# Fitting a minibinder to a strand edge and a helix

How do you hold on to a surface that is part backbone, part charge and part hydrocarbon? This site, on a DUF3313 domain-containing protein from a Pseudomonadota bacterium, sets the edge of a beta strand beside a helix bearing long arginines, an aspartate and small alanines. A binder has to satisfy the polar groups while fitting the nonpolar surface between them.

The target sequence: MRFVLAAASLAALAFAQTASAQSVTLAPVSFAPEFQARVDNDIGADQGDVLRARVQRAIGAALARRGASVVAGAPVTIEVDVVNAVPNRVTVQQLRSRYTLDAGPTVQLGGADLHAVLRGSNGTTLAEVVYRRYDYDFTDIVGPPAMWTSADRTIARFAERVADAYVAQTGAR

The starting 75-residue minibinder: EKTLEELFEELKEKDPEMLEALKKVADEKAQRVMAELILRGEVKKAEPMKSKDQNFVQFEYKDGTEFKFPAEPPQ

Computed backbone of the complex, before any changes:
């Protein structure tokens, strides 16, 4: 920047910098041991990767709606554990490993059980969030479901609640 | 924006048992946020809880969400 242009540009940058968003770290999503075993031996590792990405994206979006962004090394870390998740359709690995499954129109009740812990920079627990929701019956499934339709609804609500807990700790809006 | 004292006065009128639990939350920012959520009718239940020698207050939302916040530490 030139001295004359730098003066005008620095004023604009200083104003933008004073409106900075809050920062939070999101640890890699983990699976509880029993659910990890189901992913490895039944649901399939490919769907485990999909599910982790869905959880990460949902939390990032919920935090962004509250003016917070996910970065490395922030003072608050969110740790997420998927305790359970059930797909609405048979996965490729389930189909491959089972002789009698019909790959076609099979639809099943789905949902998830999700836990989060918010930790401070010294490792203390700041908050804990637990949300679990499963379809009660097929009337809970509106229209033809995708693989994770019901789990996504649970994940979306959980992500909003995690962001609420973060705001409660930091005063971010 | 209401002060924490004003929120507490409203909550005392509506749900004094919930207020007693809320006052045990260590962080005043968390107290304020939870007070507003309780007054909006989103919280069903609050109770003290102890886990691994640490005190918490657990809040249960009407939608089934469970939140835990650290309680005031022992003196």
């Amino acid at each position: 920047m030139r001295f004359v242009l730098a003066a005008a540009s620095l004023a604009a940058l200083a104003f933008a910098q004073t409106a900075s968003a809050q920062s939070v770290t999101l640890a890699p999503v983990s699976f509880a041991p029993e659910f990890q075993a189901r992913v490895d031996n039944d649901i399939g590792a490919d769907q485990g990767d999909v599910l982790r990405a869905r959880v990460q994206r949902a939390i990032g979006a919920a935090l962004a709606r509250r003016g917070a962004s996910v970065v490395a090394g922030a003072p608050v870390t969110i740790e997420v554990d998927v305790v359970n998740a059930v797909p609405n359709r048979v996965t490729v690995q389930q189909l491959r490993s089972r002789y009698t499954l019909d790959a076609g129109p099979t639809v099943q009740l789905g949902g998830a059980d999700l836990h989060a812990v918010l930790r401070g920079s010294n490792g203390t627990t700041l908050a804990e969030v637990v949300y679990r929701r499963y379809d009660y019956d097929f009337t809970d499934i509106v229209g033809p479901p995708a693989m994770w339709t019901s789990a996504d609804r649970t994940i979306a609500r959980f992500a909003e609640r995690v962001a609420d807990a973060y705001v409660a700790q930091t005063g971010a809006r | 924006e209401k002060t924490l004292e004003e929120l507490f006065e409203e909550l005392k009128e509506k749900d004094p048992e919930m207020l007693e639990a809320l006052k045990k939350v260590a962080d005043e920012k968390a107290q304020r946020v939870m007070a507003e959520l309780i007054l909006r009718g989103e919280v069903k239940k609050a109770e003290p809880m102890k886990s691994k020698d640490q005190n918490f207050v657990q809040f249960e939302y009407k939608d089934g969400t469970e939140f835990k916040f650290p309680a005031e530490p022992p003196q």

The binder's third strand pairs with the target's strand at Glu128 and Val130, while its third helix rests against the target's Ala168. Each variant makes one or more swaps in the current lead, the best design so far. All structures and binding changes here come from a computational model, with nothing measured.

## Y61Q, D63G, E66K and F69Y

The Y61Q/D63G/E66K/F69Y form of the binder is predicted to grip the target far less tightly, and the starting design remains the current lead.

The model cannot place this variant reliably, so only the old contacts offer clues. The binder's Tyr61 lies against the target's Arg161, and Asp63 forms salt bridges with the target's Arg157 and Arg161. Its Glu66 pairs with the target's Arg132, and Phe69 covers the target's Ala127 and Ala168. Removing one acid, reversing another's charge and adding a hydroxyl near alanines could all be costly, but the effects cannot be separated.

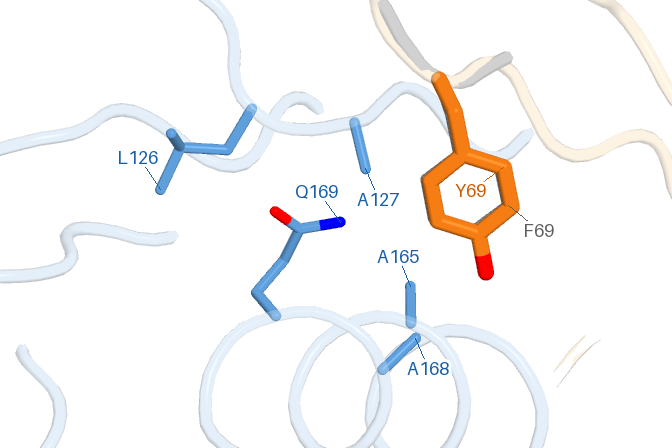
F69Y laid onto the earlier pose, with the old side chain in gray, the new one in orange and target residues, including Ala127 and Ala168, in blue. Only one of the repeated predictions is pictured each time, with dashes for its possible hydrogen bonds; only those that persist from model to model count as bonds in the text.

## V33F

The predicted interaction between the target and the V33F variant benefits greatly, making it the current lead.

From the binder's third helix, Val33 reaches only the target's Ala168. Phenylalanine keeps that contact and extends to the target's Asp164, one helical turn away. Alanine's tiny side chain leaves room above the helix, and a broad ring probably covers surface that valine leaves open.

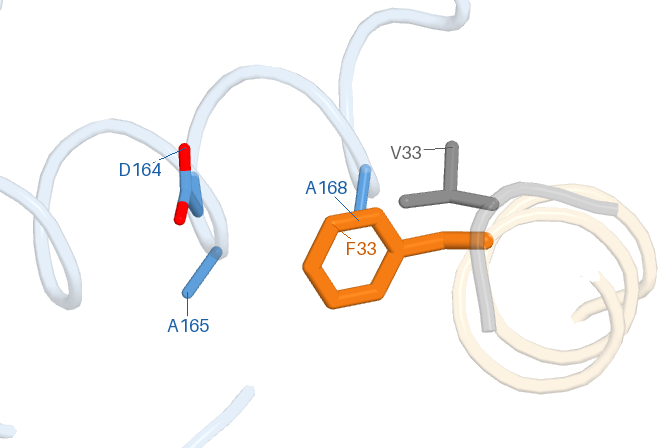
V33F beside the target's Asp164, Ala165 and Ala168.

## Y61F

The model's call on Y61F is better binding, and the swap joins the current lead.

Both rings, on the binder's second strand, rest against the target's Arg161, whose long stem and flat charged end suit an aromatic neighbor. Only the hydroxyl goes. Elsewhere, the binder's Glu42 gains a salt bridge to Arg161, and its Phe67 loses touch with the target's Ala165. Dropping the hydroxyl may let the arginine settle more comfortably.

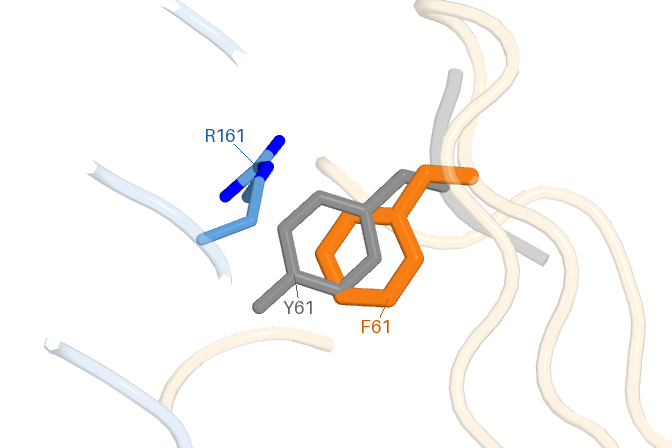
Y61F next to the target's Arg161.

## D27S, Q54M, F67I and K68L

Grafting D27S, Q54M, F67I and K68L onto the current lead improves its predicted grip, and all four are carried forward.

In a binder loop, Asp27 only grazes the target's Gln169, whereas serine hydrogen-bonds to it. On the second strand, Met54 settles against the target's Thr125, which glutamine hardly reaches. On the third, Ile67 keeps phenylalanine's contact with the target's Arg161 but exchanges Val129 for Ala165. Leu68 gives up lysine's packing and salt bridge with the target's Glu128 while preserving their backbone hydrogen bond.

Nearby, the binder's Ala30 recovers a backbone hydrogen bond to the target's Ala168, Phe33 reaches the target's Val167, and Thr65 meets the target's Tyr131. The Glu42–Arg161, Asp63–Arg157 and Glu66–Arg132 salt bridges (binder residue first) disappear. Closer packing and hydrogen bonding seem to outweigh the lost charge pairs, though no single swap can take the credit.

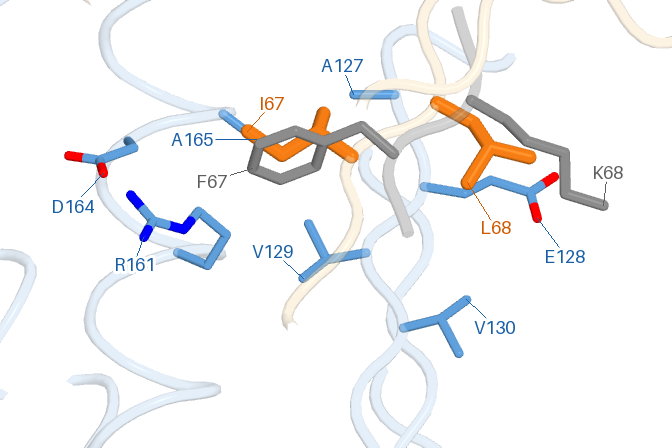
F67I and K68L among target residues including Glu128, Val129, Arg161 and Ala165.

## E9A

The E9A form is expected to grip the target about as tightly, so the current lead stands. Position 9, in the binder's first helix, makes no lasting target contact as either residue, and alanine is a natural fit for a helix.

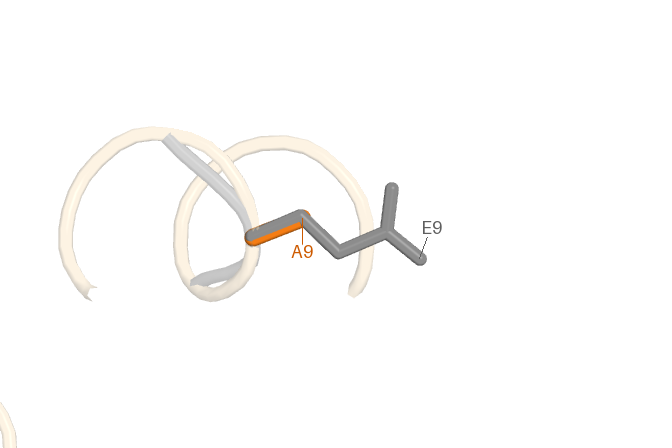
E9A, with no target residue near enough to draw.

## F56M

With F56M, the modelled interaction is essentially unaffected, and Phe56 stays.

On the binder's second strand, Phe56 spans the target's Thr125 and Glu128. Methionine retains only Glu128, which the binder's Leu68 now also leans on. A flexible nonpolar chain appears to be an adequate substitute for the ring here.

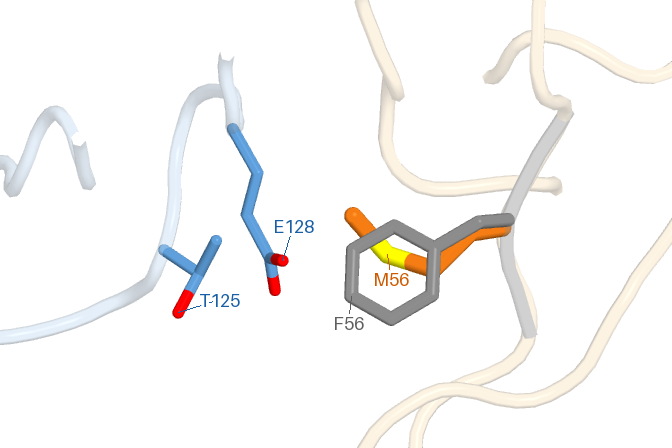
F56M with the target's Thr125 and Glu128.

## S27N, R32W, T65D and P70L

For S27N, R32W, T65D and P70L together, the call is far worse predicted binding, and none is kept.

No dependable bound structure emerges. In the current lead, Ser27 hydrogen-bonds to the target's Gln169, Pro70 sits against the target's Leu126, and Arg32 has no stable contact. The binder's Thr65 nestles among the target's Tyr131, Arg157 and Arg161, hydrogen-bonding to the last. Aspartate might seem a good partner for arginines, but a charge is costly to bury. Any of the four swaps could contribute.

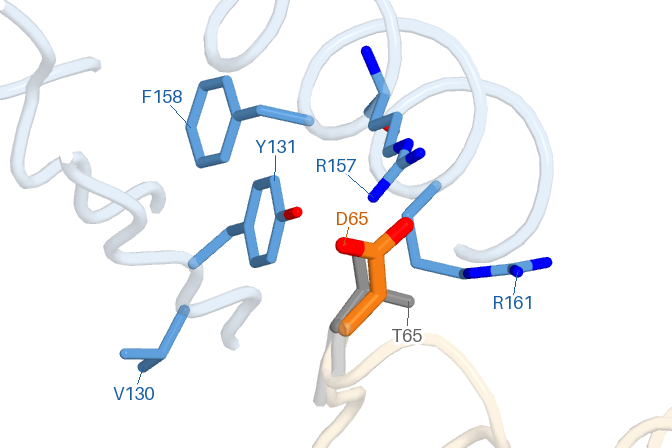
T65D laid onto the earlier pose, near target residues including Tyr131, Arg157 and Arg161.

## F8Q

Putting F8Q into the current lead leaves its predicted grip about the same, and the swap is set aside. Neither side chain at this first-helix position engages the target. Replacing a ring with a polar amide could affect the binder's own stability, which is a separate question.

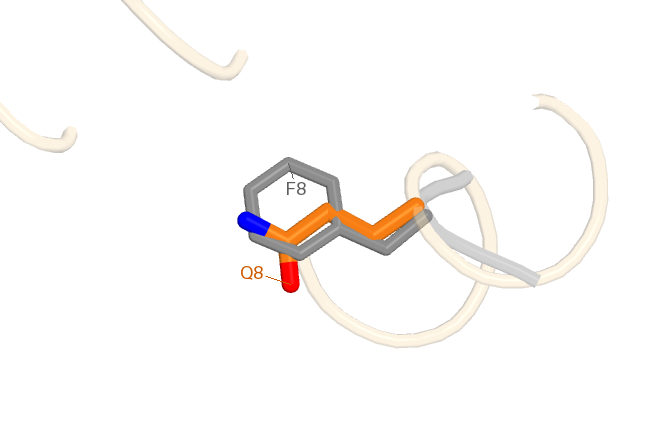
F8Q, with no target residue within drawing range.

## E66A

The E66A binder is predicted to hold on about as well as the current lead, which keeps Glu66.

This third-strand position hydrogen-bonds to the target's Val130 through its backbone, which alanine does equally well. The binder's Leu68 gains packing on the target's Glu128. Meanwhile, its Ser27 and Ala30 lose their hydrogen bonds, and Phe69 loses contact with the target's Gln169. Those contacts can apparently lapse at little net cost.

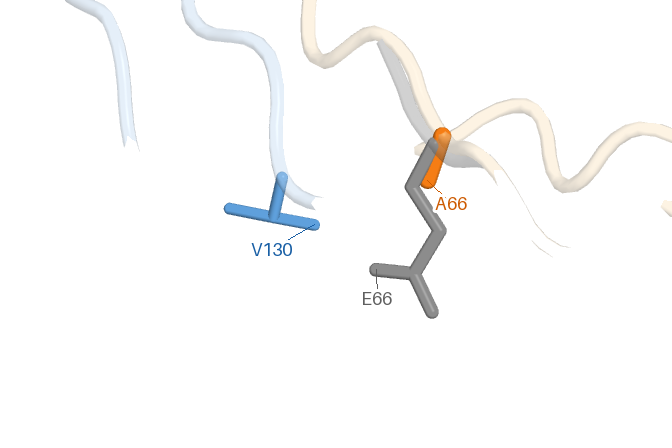
E66A beside the target's Val130.

## E47T

The computed interaction is largely unaffected by E47T, and the current lead is retained. Threonine generally suits beta strands, but this spot on the binder's first strand has no persistent target contact before or after.

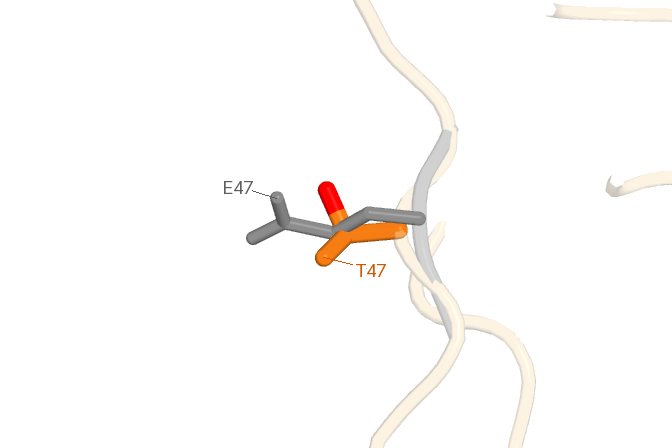
E47T, with no target residue close enough to show.

## T65Y

T65Y draws a prediction of far worse binding, so Thr65 stays.

Tyrosine on the binder's third strand touches the same target residues as threonine: Tyr131, Arg157 and Arg161. However, its hydrogen bond goes to the backbone of Arg157, and the one to Arg161 is lost. The binder's Glu42 regains its salt bridge to Arg161, but at the other end of the target helix, the binder's Ser27 and Ala30 lose their hydrogen bonds and Phe33 leaves the target's Val167.

E66A sheds the same Ser27 and Ala30 bonds harmlessly, so they are unlikely to be the whole explanation. The bulky ring may shift how the binder sits along the helix.

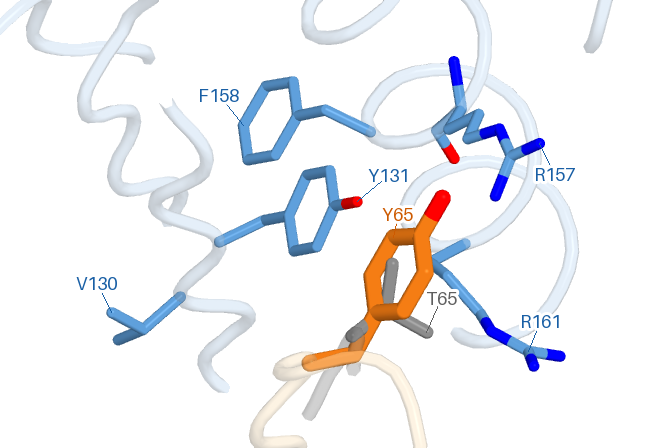
T65Y among target residues including Tyr131, Arg157 and Arg161.

## E28P

Adding E28P leaves the modelled grip much as it is, and the swap is not adopted. Neither residue holds a target contact. Proline often disrupts helices, but position 28 lies at the start of the binder's third helix, where it is more easily accommodated.

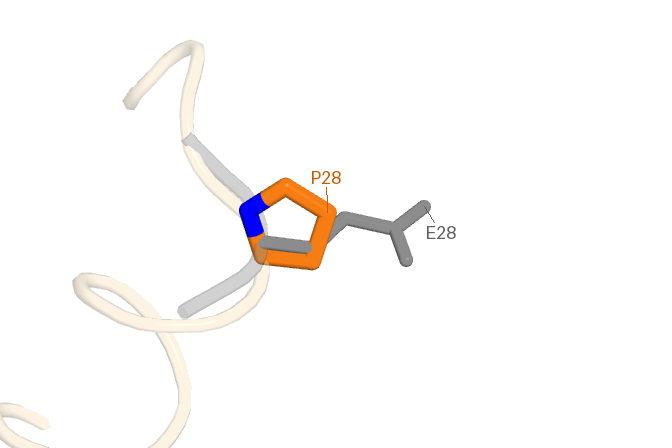
E28P, with no target residue in range to draw.

## R40A

The R40A form should grip just about as tightly, according to the model, and the current lead carries on. Farther along the binder's third helix, neither arginine nor alanine has a regular partner on the target, so the positive charge seems dispensable.

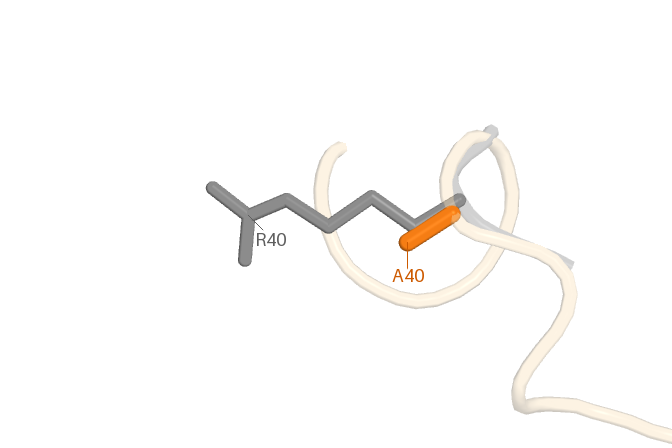
R40A, with no target residue near enough to appear.

## M49A

The predicted interaction barely responds to M49A, and Met49 remains. This position on the binder's first strand has no sustained target contact either way. The binder's Leu68 again picks up packing on the target's Glu128, with no evident payoff.

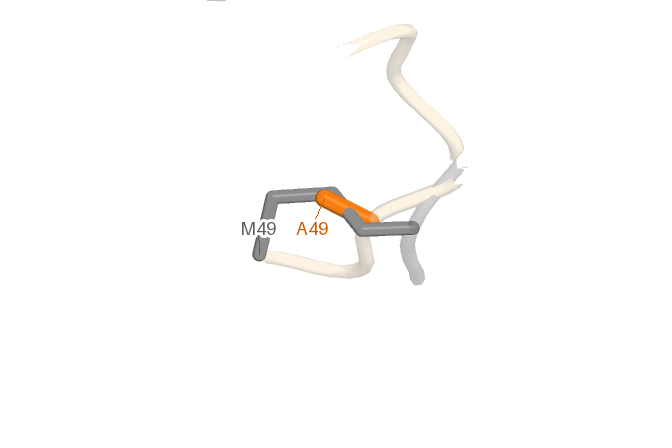
M49A, with no target residue close enough to include.

## E20A

For E20A, the computed call is no real difference, leaving the current lead in place. Neither glutamate nor alanine at this position in the binder's second helix takes a steady part in the interface.

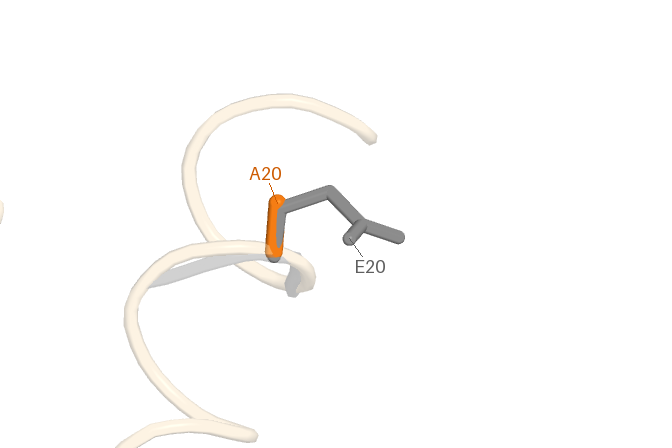
E20A, with no target residue near enough to be shown.

## P70M

Grafting P70M onto the current lead greatly loosens its predicted grip, and Pro70 is retained.

At the end of the binder's third strand, proline packs against the target's Leu126. Methionine moves its side-chain contact to the target's Thr125 and forms a backbone hydrogen bond with Leu126, while the binder's Ser27 loses its bond to the target's Gln169.

A new strand-pairing bond sounds attractive, so the contacts alone do not explain the size of the drop. Proline's rigid ring may both fit Leu126 and steady the strand's end. The earlier variant containing P70L is consistent with this, though it carries other swaps.

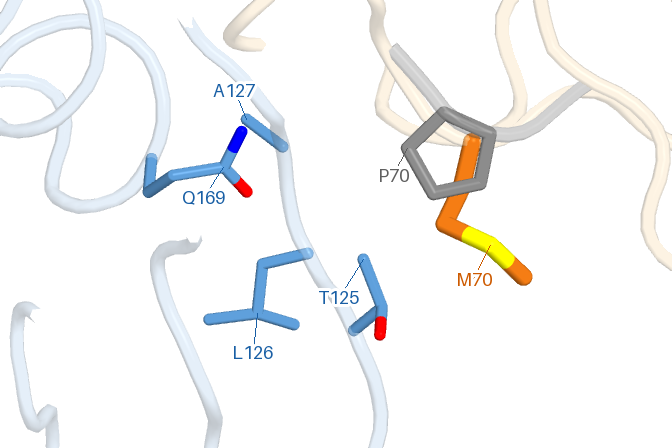
P70M beside the target's Thr125, Leu126, Ala127 and Gln169.

## K12A

The K12A form is predicted to bind about as tightly, and the current lead is unchanged. Like the other positions tried in the binder's first helix, this one has no consistent target contact with either side chain.

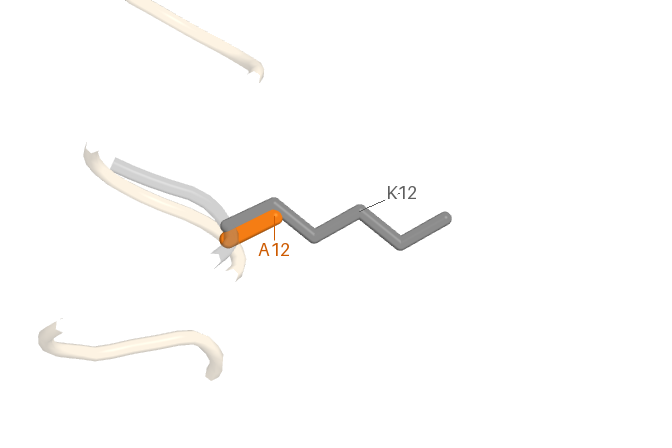
K12A, with no target residue within reach of the drawing.

## I67W

The modelled interaction suffers badly with I67W, so Ile67 stays.

From the binder's third strand, isoleucine fits against the target's Arg161 and Ala165. With tryptophan, the model finds no convincing way to dock the binder. Earlier designs accommodate phenylalanine here, so an aromatic ring as such is acceptable. Tryptophan's double ring is probably too large for the space between the target's strand and helix.

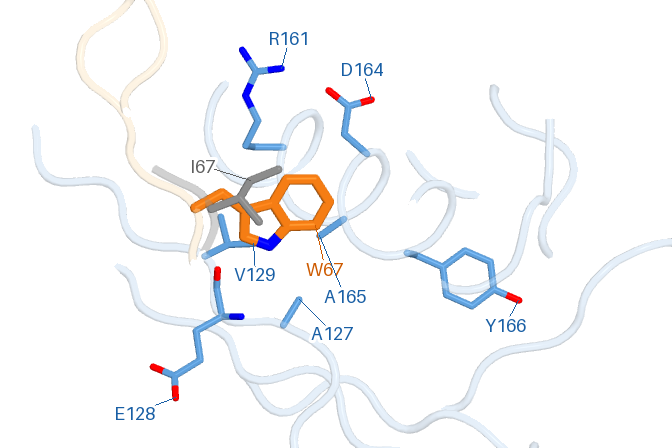
I67W laid onto the earlier pose, amid target residues including Val129, Arg161 and Ala165.

## What this target wants

The best design overall carries D27S, V33F, Q54M, Y61F, F67I and K68L. It is predicted to bind far better than the start, with a confidently modelled interface.

Its sequence: EKTLEELFEELKEKDPEMLEALKKVASEKAQRFMAELILRGEVKKAEPMKSKDMNFVQFEFKDGTEILFPAEPPQ

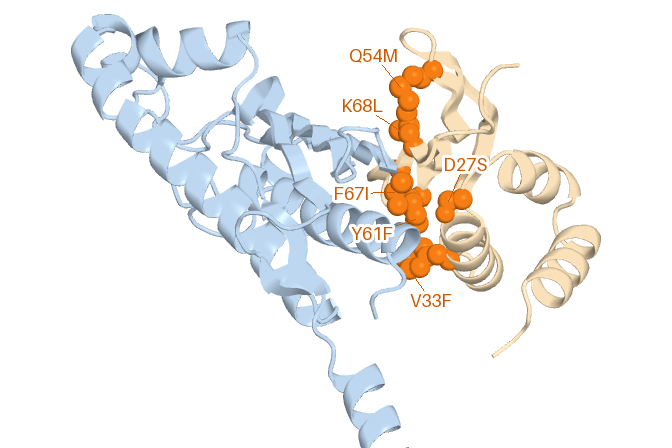
The final complex, with the target in pale blue, the binder in pale orange and side chains that differ from the start as orange spheres.

The predictions favor a binder that pairs its backbone with the target's strand and covers the neighboring helix with well-sized nonpolar groups. Binder positions 66 and 68 supply the pairing with the target's Val130 and Glu128, and neither appears to need a charge. Phenylalanine at binder position 33, over the target's Asp164, Val167 and Ala168, gives the clearest single gain. Phe69 covers the target's Ala127, Ala168 and Gln169, though it is never varied alone.

Around the target's Arg161, the favored binder has phenylalanine at 61, a small polar threonine at 65 and a moderate hydrophobe such as isoleucine at 67, with Asp63 retaining a salt bridge. Proline is preferred at 70, against the target's Leu126, while 56 accepts phenylalanine or methionine. The binder's Ser27 and Met54 add contacts at the margins, but their individual worth is unresolved.

The modelling argues against oversized rings at 65 and 67, and against giving up Pro70 for a longer, flexible side chain. Single swaps away from the interface leave predicted binding about where it is.